# Tuning a minibinder against ADP-dependent (S)-NAD(P)H-hydrate dehydratase

The surface covered by this binder combined helices and loops, with small residues and accessible backbone, a cluster of arginines, an aspartate and a few leucines. It belongs to the ADP-dependent (S)-NAD(P)H-hydrate dehydratase of an unclassified Elusimicrobiota organism.

Target sequence: MKAINITAKYLRPLLPLRVKDSHKGDYGKVLIIAGSRGMTGAAVLAARAALKAGAGLVSVAVPDSEQPIIARAVPEAMTVPLPSKDGAAALKAVRTVLAFEEEKKYDVCLIGPGLSLKGETPEFVRTLLKKIHIPAVVDADALNALSLDGNFDSLKDGPSKIFTPHAGEAVRFFPRGTARPLSGSHAVANEAGRKALLEKLHARLGGICILKGLGTLITDGRRLLRNTSGGPALAKGGSGDVLAGLITGLWAQAGRLKGFTPATALESAALGVYLHGLCGDLAAKSLTSRCVLAGELVDFLPAAFRKIRDM

Starting minibinder, 66 residues: SEREEKLRQLGIELAYFTAYLRDDLEYFERMKGRMSPEEQEEFLSDLAELAEEFGEDFARKLRAIL

A model of the two together, with the target as the first chain:
């Protein structure tokens, strides 16, 4: 597949509309399943990004021991306490998530940021993803938890998914002794290797696959998109959590407006990745690259939206 | 200049590979208690092979610029 560059011209028709008669239900309900003891910042960053992207309602499902931290840090979001063990989601938390899914009728979820791989949490992730009835963005330790299993066929039969690995997370789906897409550093260091890894990953997982890196790549199995925004300011802890929240919030809006189709998933991924990079570029220009915090990326989102509109 | 752009690109590749190595070592530390001794050795051996290949490729590209 030849890569299509993501540009402002490509994205401008995809910007979410805000009509005068709208209410918050028109912009999507997001469930963020995130956080663990010591890793609550990931949940905060993802929630703030989803809210700033324009999601109508955001709930953060977080280990119950950590709930007060999230409630204080993100007053605009609701919180869902998950049964936990040692500060991480327990397996029985699956029932809690499904009960809230049924009660609140969320449109999209995000699972992964800050969850950890402690105790029962990998099994919680894998079990939940088999049972949840709504589209999901799968990031971070949720990807690592999935990679511990050898069978991914059930993921292709369920609701739409967007997977957001960086190179390490992607490579872990190909254990040693399998036909790894590329042995050696090229799979992680250059674009040709990253394209090959991404194609193999999509063959394994389906859905929309994003491979984060220099010139982030996105595929739906038919098209390959290359991001053209961003720079060194994004190389900070929490940057990926902001991206995951941003994609989730945009997807909820696009899906409510146009339906939860493969096309809206790809468009939301592309828009989120490009906006995230623009936030980094604008923040670096204003604050200098060294001084940009992940939370400040969220603050530049309005300027990034305006830049796409006006370009 | 063409040289400046090639050096900049090499620096970017180095940064990405370094981030990958750091992440993979951190993942190993979190997960080694779930691995057999054989699995641990395979993980570290694979990572060492990746690092060696990257170093050889990087040196080759750098010499080609000089």
């Amino acid at each position: 597949m030849k890569a299509i560059n993501i540009t402002a011209k490509y994205l401008r028709p995809l910007l979410p509309l805000r009509v005068k008669d709208s209410h918050k239900g028109d912009y999507g309900k997001v469930l963020i399943i995130a956080g663990s003891r010591g890793m609550t910042g990931a949940a905060v960053l993802a929630a703030r990004a989803a809210l700033k992207a324009g999601a109508g309602l955001v709930s953060v499902a977080v280990p119950d021991s950590e709930q007060p931290i999230i409630a204080r840090a993100v007053p605009e979001a609701m919180t869902v306490p998950l049964p936990s063990k040692d500060g991480a989601a327990a397996l029985k938390a699956v029932r809690t998530v499904l009960a809230f899914e049924e009660e609140k009728k969320y449109d999209v979820c995000l699972i992964g940021p800050g969850l950890s791989l402690k105790g029962e949490t990998p099994e919680f992730v894998r079990t939940l993803l088999k049972k949840i009835h709504i589209p999901a963005v799968v990031d971070a330790d949720a990807l690592n938890a999935l990679s511990l299993d050898g069978n991914f066929d059930s993921l292709k039969d369920g609701p739409s998914k967007i997977f957001t690995p960086h190179a390490g997370e992607a490579v872990r789906f190909f254990p040693r002794g399998t036909a790894r897409p590329l042995s050696g550093s090229h799979a992680v260091a250059n674009e040709a290797g990253r394209k090959a890894l991404l194609e193999k990953l999509h063959a394994r997982l389906g859905g929309i696959c994003i491979l984060k890196g220099l010139g982030t790549l996105i595929t739906d199995g038919r098209r390959l998109l290359r991001n053209t925004s961003g720079g060194p300011a994004l190389a900070k802890g929490g940057s990926g959590d902001v991206l995951a929240g941003l994609i989730t919030g945009l997807w909820a809006q696009a899906g409510r407006l146009k339906g939860f189709t493969p096309a809206t998933a790809l468009e939301s991924a592309a828009l989120g990745v490009y906006l995230h990079g623009l936030c980094g570029d604008l923040a670096a220009k204003s604050l200098t690259s060294r001084c940009v915090l992940a939370g400040e990326l969220v603050d530049f989102l309005p300027a990034a939206f305006r830049k796409i509109r006006d370009m | 200049s063409e040289r400046e752009e090639k050096l900049r690109q090499l620096g970017i590749e180095l940064a990405y590979f370094t981030a990958y190595l750091r992440d993979d070592l951190e993942y190993f530390e979190r997960m080694k208690g779930r691995m057999s001794p054989e699995e641990q050795e395979e993980f570290l051996s694979d990572l060492a092979e990746l690092a060696e290949e990257f170093g050889e490729d990087f040196a080759r590209k750098l010499r080609a610029i000089l």

Nothing was tested at the bench, so all structures and binding effects here are computed predictions. Each variant was made from the best design so far, called the parent.

## D46E

When D46E was introduced into the starting design, predicted binding improved. On the binder's second helix, D46 had rested against target R176 and formed a salt bridge with target R180. Glutamate kept the negative charge and added a methylene, yet it only grazed R176.

Elsewhere, binder D57 gained a hydrogen bond to target H186, while binder E53 lost its packing against target G184. Extra reach might suit flexible arginines, but these contacts did not clearly explain the gain. D46E was carried forward.

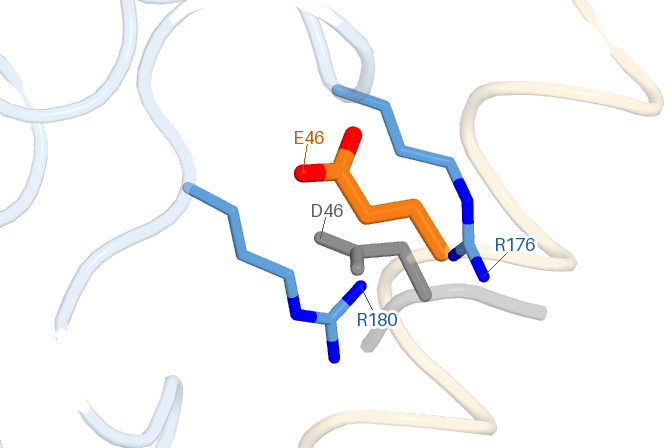
D46E beside target R176 and R180, with the old side chain gray, the new one orange and target residues blue. Each close-up shows one of several predicted models, with close polar atoms joined by dashes; a bond that most other predictions lack is treated as absent in the text.

## Y27D/E46W/E49V

With Y27D/E46W/E49V in place, predicted binding fell sharply, and the binder could not be placed reliably. Y27, on the first helix, had lain against target L117, N144 and R172, whereas E46 had made slight contact and E49 nothing consistent.

Losing an aromatic face could have been costly, as could putting a bulky tryptophan where an acid had faced arginines. The three effects could not be separated, and the parent was kept.

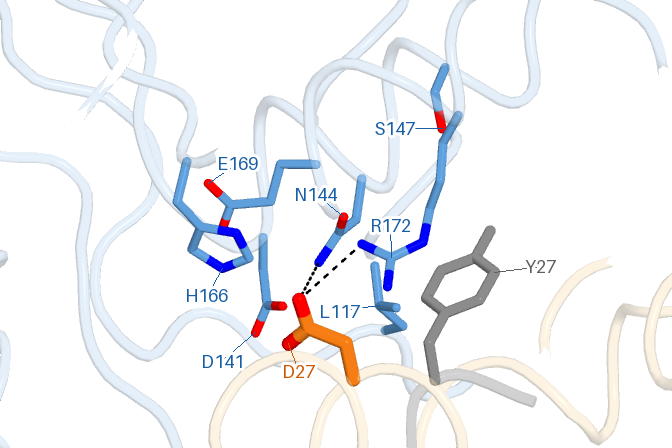
Y27D with nearby target residues, including L117, D141, N144 and R172.

## L50Q

The binder bearing L50Q was predicted to hold the target about as well as the parent. On the second helix, leucine had only brushed target G184 and S185, and the polar glutamine brushed R176 instead. Binder I12, Y20 and D57 lost contacts with target L214, A167 and H186, respectively, without apparent cost. Position 50 seemed to contribute little hydrophobic packing, and the change was not kept.

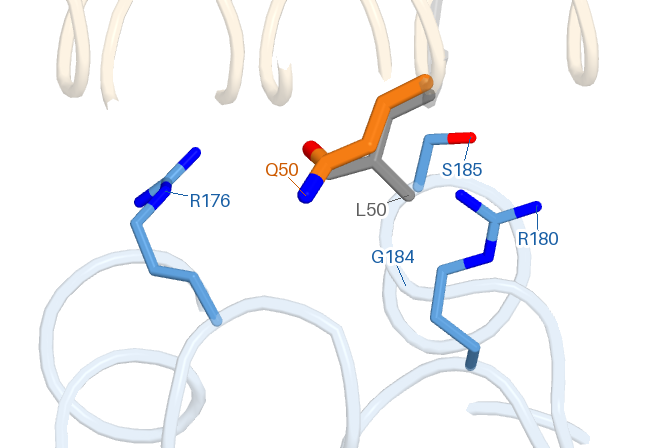
L50Q with target R176, R180, G184 and S185.

## R30E

A charge reversal on the first helix, R30E, weakened modelled binding. Arginine had formed a salt bridge with target D141, and glutamate put a negative charge beside that same aspartate. It did pack against target L117 and hydrogen-bond to its backbone, and binder E46 gained a bond to the backbone of target G177. Those additions probably could not offset turning an attraction into a repulsion, and R30 stayed.

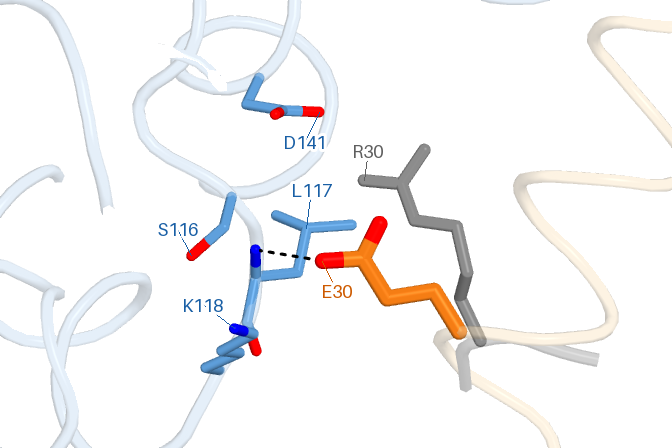
R30E with target S116, L117, K118 and D141.

## Y27D/R30H/R34S

When Y27D/R30H/R34S went into the parent, predicted binding declined steeply, leaving no trustworthy bound arrangement. These positions lined one face of the first helix: Y27 had supplied aromatic packing, R30 the salt bridge to target D141, and R34 hydrogen bonds to the backbone of target L117 and G119.

All three replacements were shorter, and histidine is mostly uncharged at neutral pH, so several interactions may have gone at once. Both variants containing Y27D fared very badly, which made it a suspect, though it was never tested alone. The parent was retained.

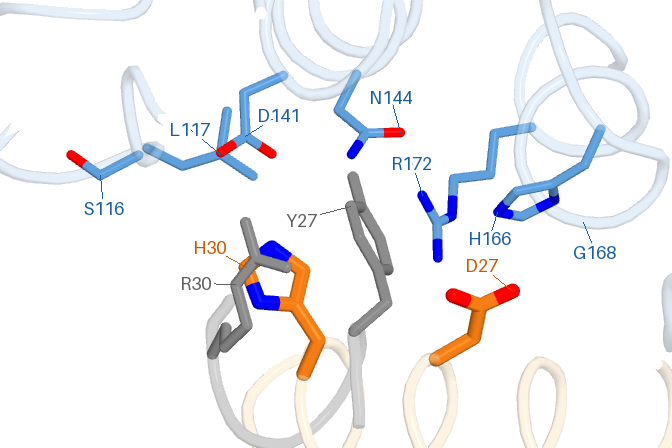
Y27D and R30H with target residues including L117, D141, N144 and R172.

## Y16N

With Y16N in place, computed binding rose. This first-helix tyrosine had packed against target G213 and L214 and hydrogen-bonded to the L214 backbone. Asparagine kept a bond to that backbone, added one to the backbone of target A189, and nestled against A189. Binder D57 lost its bond to target H186.

A compact amide can both donate and accept hydrogen bonds, which plausibly suited a spot between two stretches of target backbone. Y16N joined D46E in the parent.

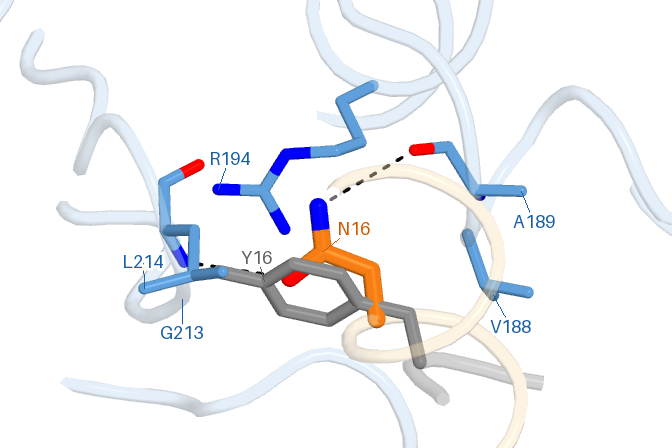
Y16N with target V188, A189, R194, G213 and L214.

## Y27F/F43Y/L50Q

The binder carrying Y27F/F43Y/L50Q was expected to bind about as well as the parent. F27 kept the tyrosine's contacts with target N144 and R172 and also reached L117, which binder M31 stopped touching. On the second helix, Y43 lay against target R176 as phenylalanine had, while Q50 only skimmed target G184 and S185, where leucine had packed against G184.

This suggested that the ring at position 27 mattered more than its hydroxyl, although the changes could have offset one another. The variant was not adopted.

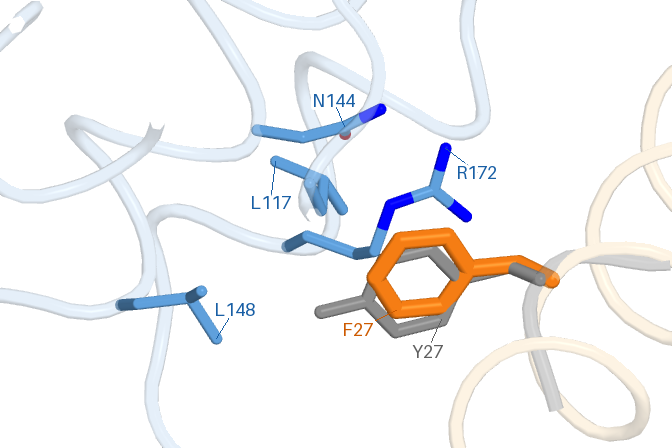
Y27F with target L117, N144, L148 and R172.

## R30K

The charge-preserving change R30K weakened predicted binding. Lysine still formed the salt bridge with target D141, so the contacts alone did not account for the loss. Arginine's longer reach and flat guanidinium group may have offered better geometry against the carboxylate. Together with R30E, this suggested that the site favored arginine specifically, and R30 was kept.

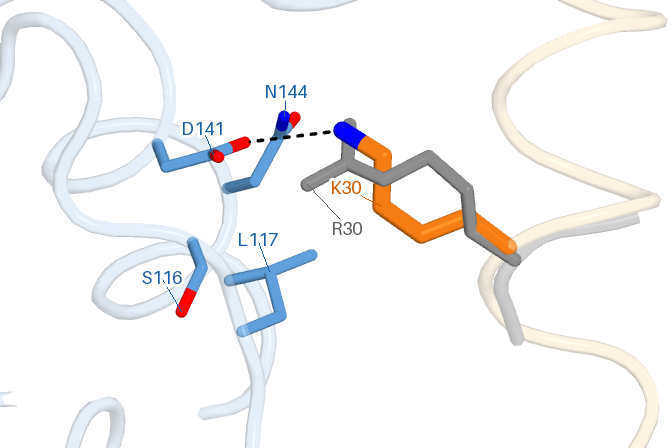
R30K with target S116, L117, D141 and N144.

## L50I

When L50I was introduced, modelled binding held steady. Leucine had rested on target G184, and its beta-branched isomer touched both G184 and S185. The extra contact brought no evident benefit, consistent with a shallow patch offering little hydrophobic surface to bury. The parent was unchanged.

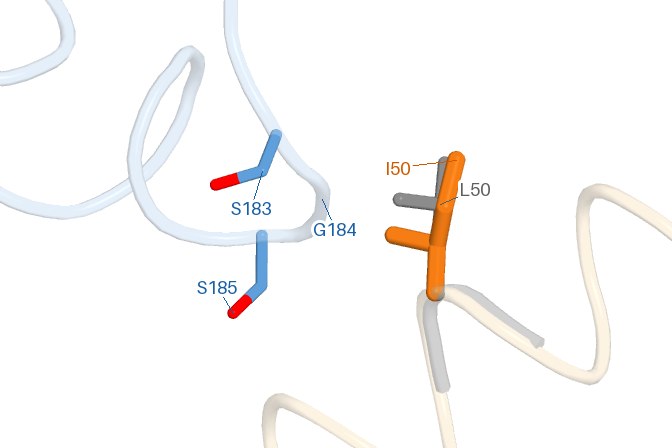
L50I with target S183, G184 and S185.

## Y20W

With Y20W in place, predicted binding fell. From the first helix, tyrosine had fitted against target A167, G168, V171 and V188, while tryptophan reached only A167 and V188. Glycine and alanine let a ring lie close to a helix, and the larger indole probably could not settle into the same space. Y20 stayed.

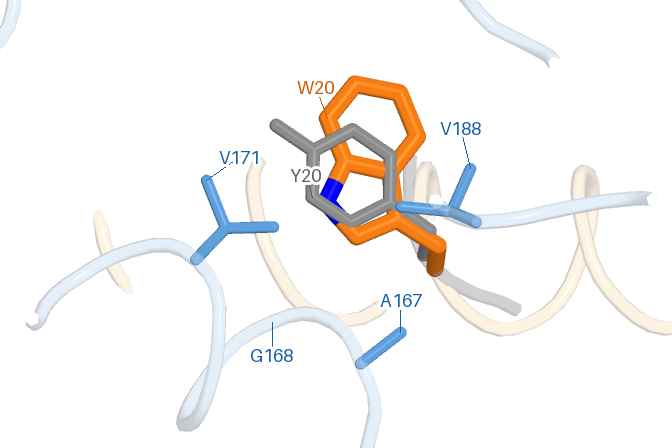
Y20W with target A167, G168, V171 and V188.

## E13T/N16I/K61Q

The binder bearing E13T/N16I/K61Q was predicted to bind far worse than the parent. On the first helix, E13 had packed against target A189 and N190, but the shorter threonine scarcely reached A189. I16 touched target A189 and L214 without either of asparagine's backbone hydrogen bonds. On the second helix, Q61 lost lysine's faint contact with target N190.

Binder Y20, E53 and F54 also lost contacts with target V171, S185 and A189, respectively. An isoleucine side chain cannot hydrogen-bond, which may have loosened this region, but no single change could be blamed. The variant was dropped.

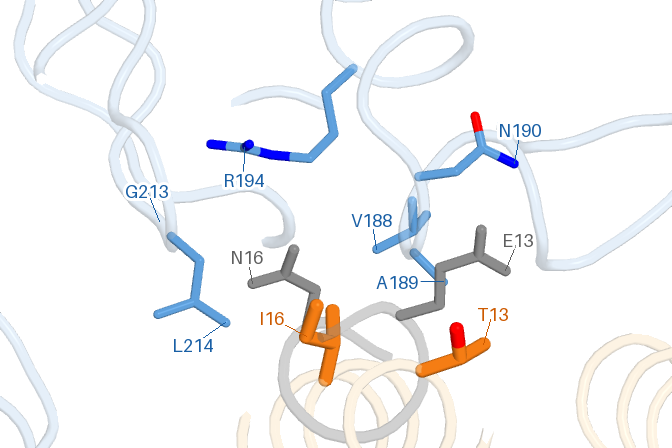
N16I and E13T with target residues including A189, N190 and L214.

## A15G

Removing a methyl group with A15G left computed binding essentially as it was. Both residues made only glancing contact with target L214 from the first helix, and neighboring binder N16 gained packing against that leucine. Glycine usually costs some helix stability, but no net penalty appeared here. Alanine was retained.

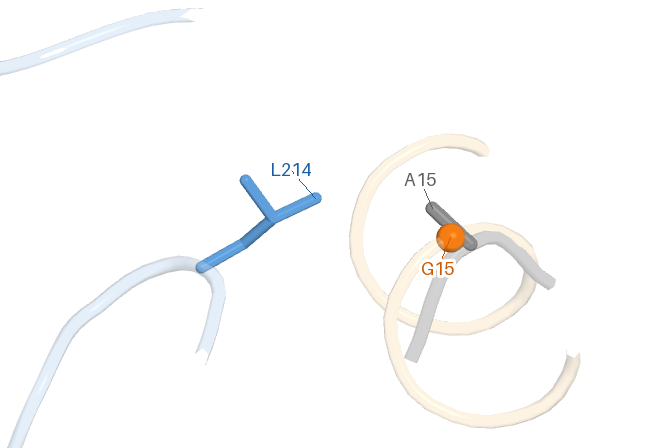
A15G with target L214.

## D24E/Y27F/L50Q

When D24E/Y27F/L50Q was introduced, predicted binding improved. On the first helix, D24 had formed salt bridges with target R172 and R176, while E24 paired with R172 alone. F27 stayed against R172 but lost target N144, and Q50 rested on target G184 as leucine had.

Further along, binder A15 and N16 gained packing against target L214, and binder F17 against target A189. Binder N16 and D23 lost hydrogen bonds to target A189 and H166, respectively, and binder Y20 lost target V171.

The helix may have settled slightly differently, though this mixed exchange gave no clear explanation. Y27F and L50Q had appeared in neutral variants, hinting at a role for D24E, but it was never isolated. All three were carried forward.

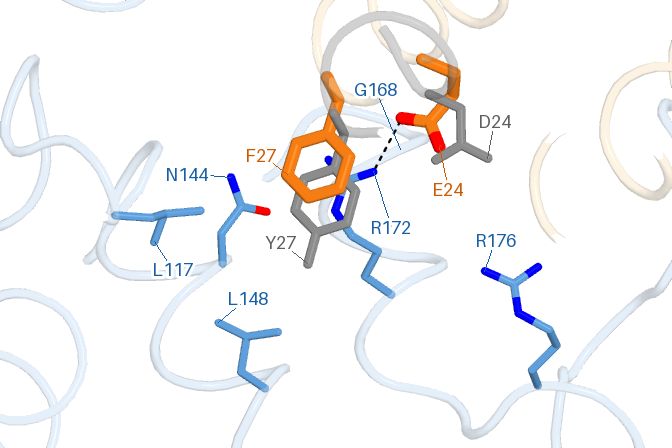
Y27F and D24E with target residues including N144, R172 and R176.

## E46R

With E46R in place, modelled binding stayed level. In this parent, E46 had formed salt bridges with target R176 and R180, whereas arginine only grazed target V171 and R176. Binder E49 picked up a salt bridge with R176, so the neighboring acid may have compensated for the reversal. E46 was kept.

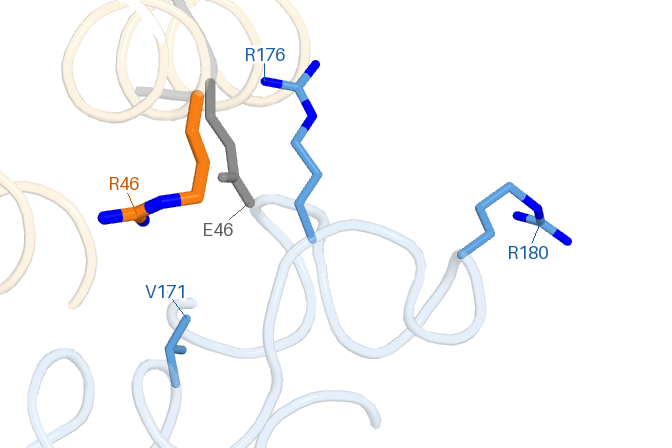
E46R with target V171, R176 and R180.

## R34G

The binder with R34G was predicted to stick about as well as the parent. Arginine's hydrogen bond to the backbone of target L117 disappeared, and glycine made no lasting contact, but binder F27 gained packing against L117. Either the bond was worth little or the new packing replaced it. The change was not adopted.

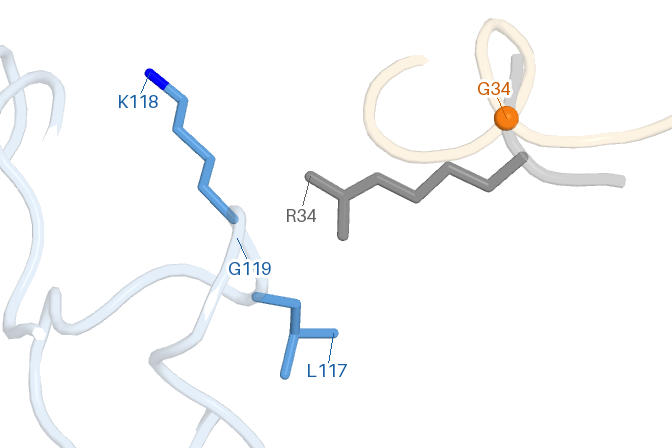
R34G with target L117, K118 and G119.

## E13Q

Swapping an acid for its amide with E13Q left predicted binding about the same. Glutamine lay against target A189 and N190 just as glutamate had, suggesting that shape mattered more than charge here. The parent stood.

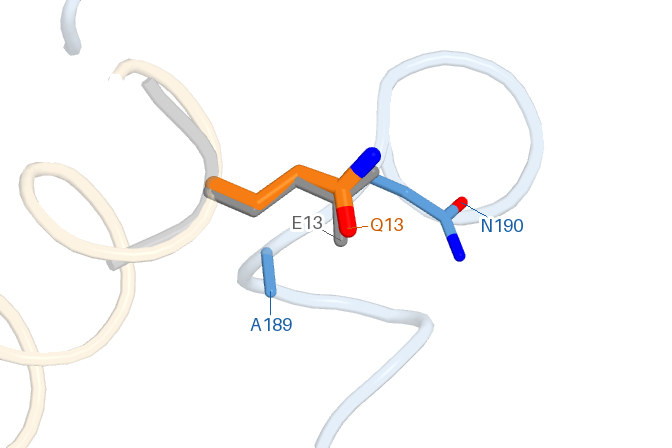
E13Q with target A189 and N190.

## Y16N/D24E/Y27F/D46E/L50Q together

The best design combined these five changes. It was predicted to bind far better than the start, with a confidently modelled interface.

Final sequence: SEREEKLRQLGIELANFTAYLRDELEFFERMKGRMSPEEQEEFLSELAEQAEEFGEDFARKLRAIL

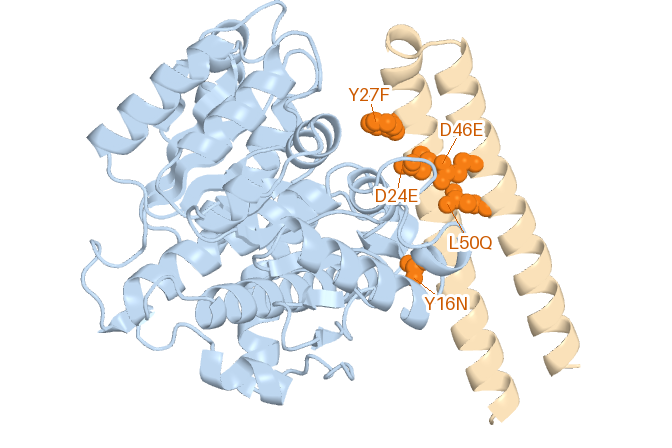
The final complex, with the target pale blue, the binder pale orange and side chains that differ from the start as orange spheres.

## What this target wants from a binder

The predictions favored an interface carried mainly by the binder's first helix: a small polar amide at 16 facing the target backbone near L214, tyrosine at 20 over target A167, G168 and V188, an aromatic ring at 27 against target R172, and arginine at 30 opposite target D141. The best design also placed glutamates at 24 and 46 against the target's arginines, although 46 tolerated reversal with E49 nearby. Binder F17 and F54 covered the target patch around S185 and A189 but were never varied.

Binder positions 15, 34 and 50 tolerated the replacements tried, and 13 accepted glutamine. The predictions disfavored tryptophan at 20 and either lysine or glutamate at 30. Aspartate at 27 and isoleucine at 16 also looked best avoided, though each was seen only alongside other changes.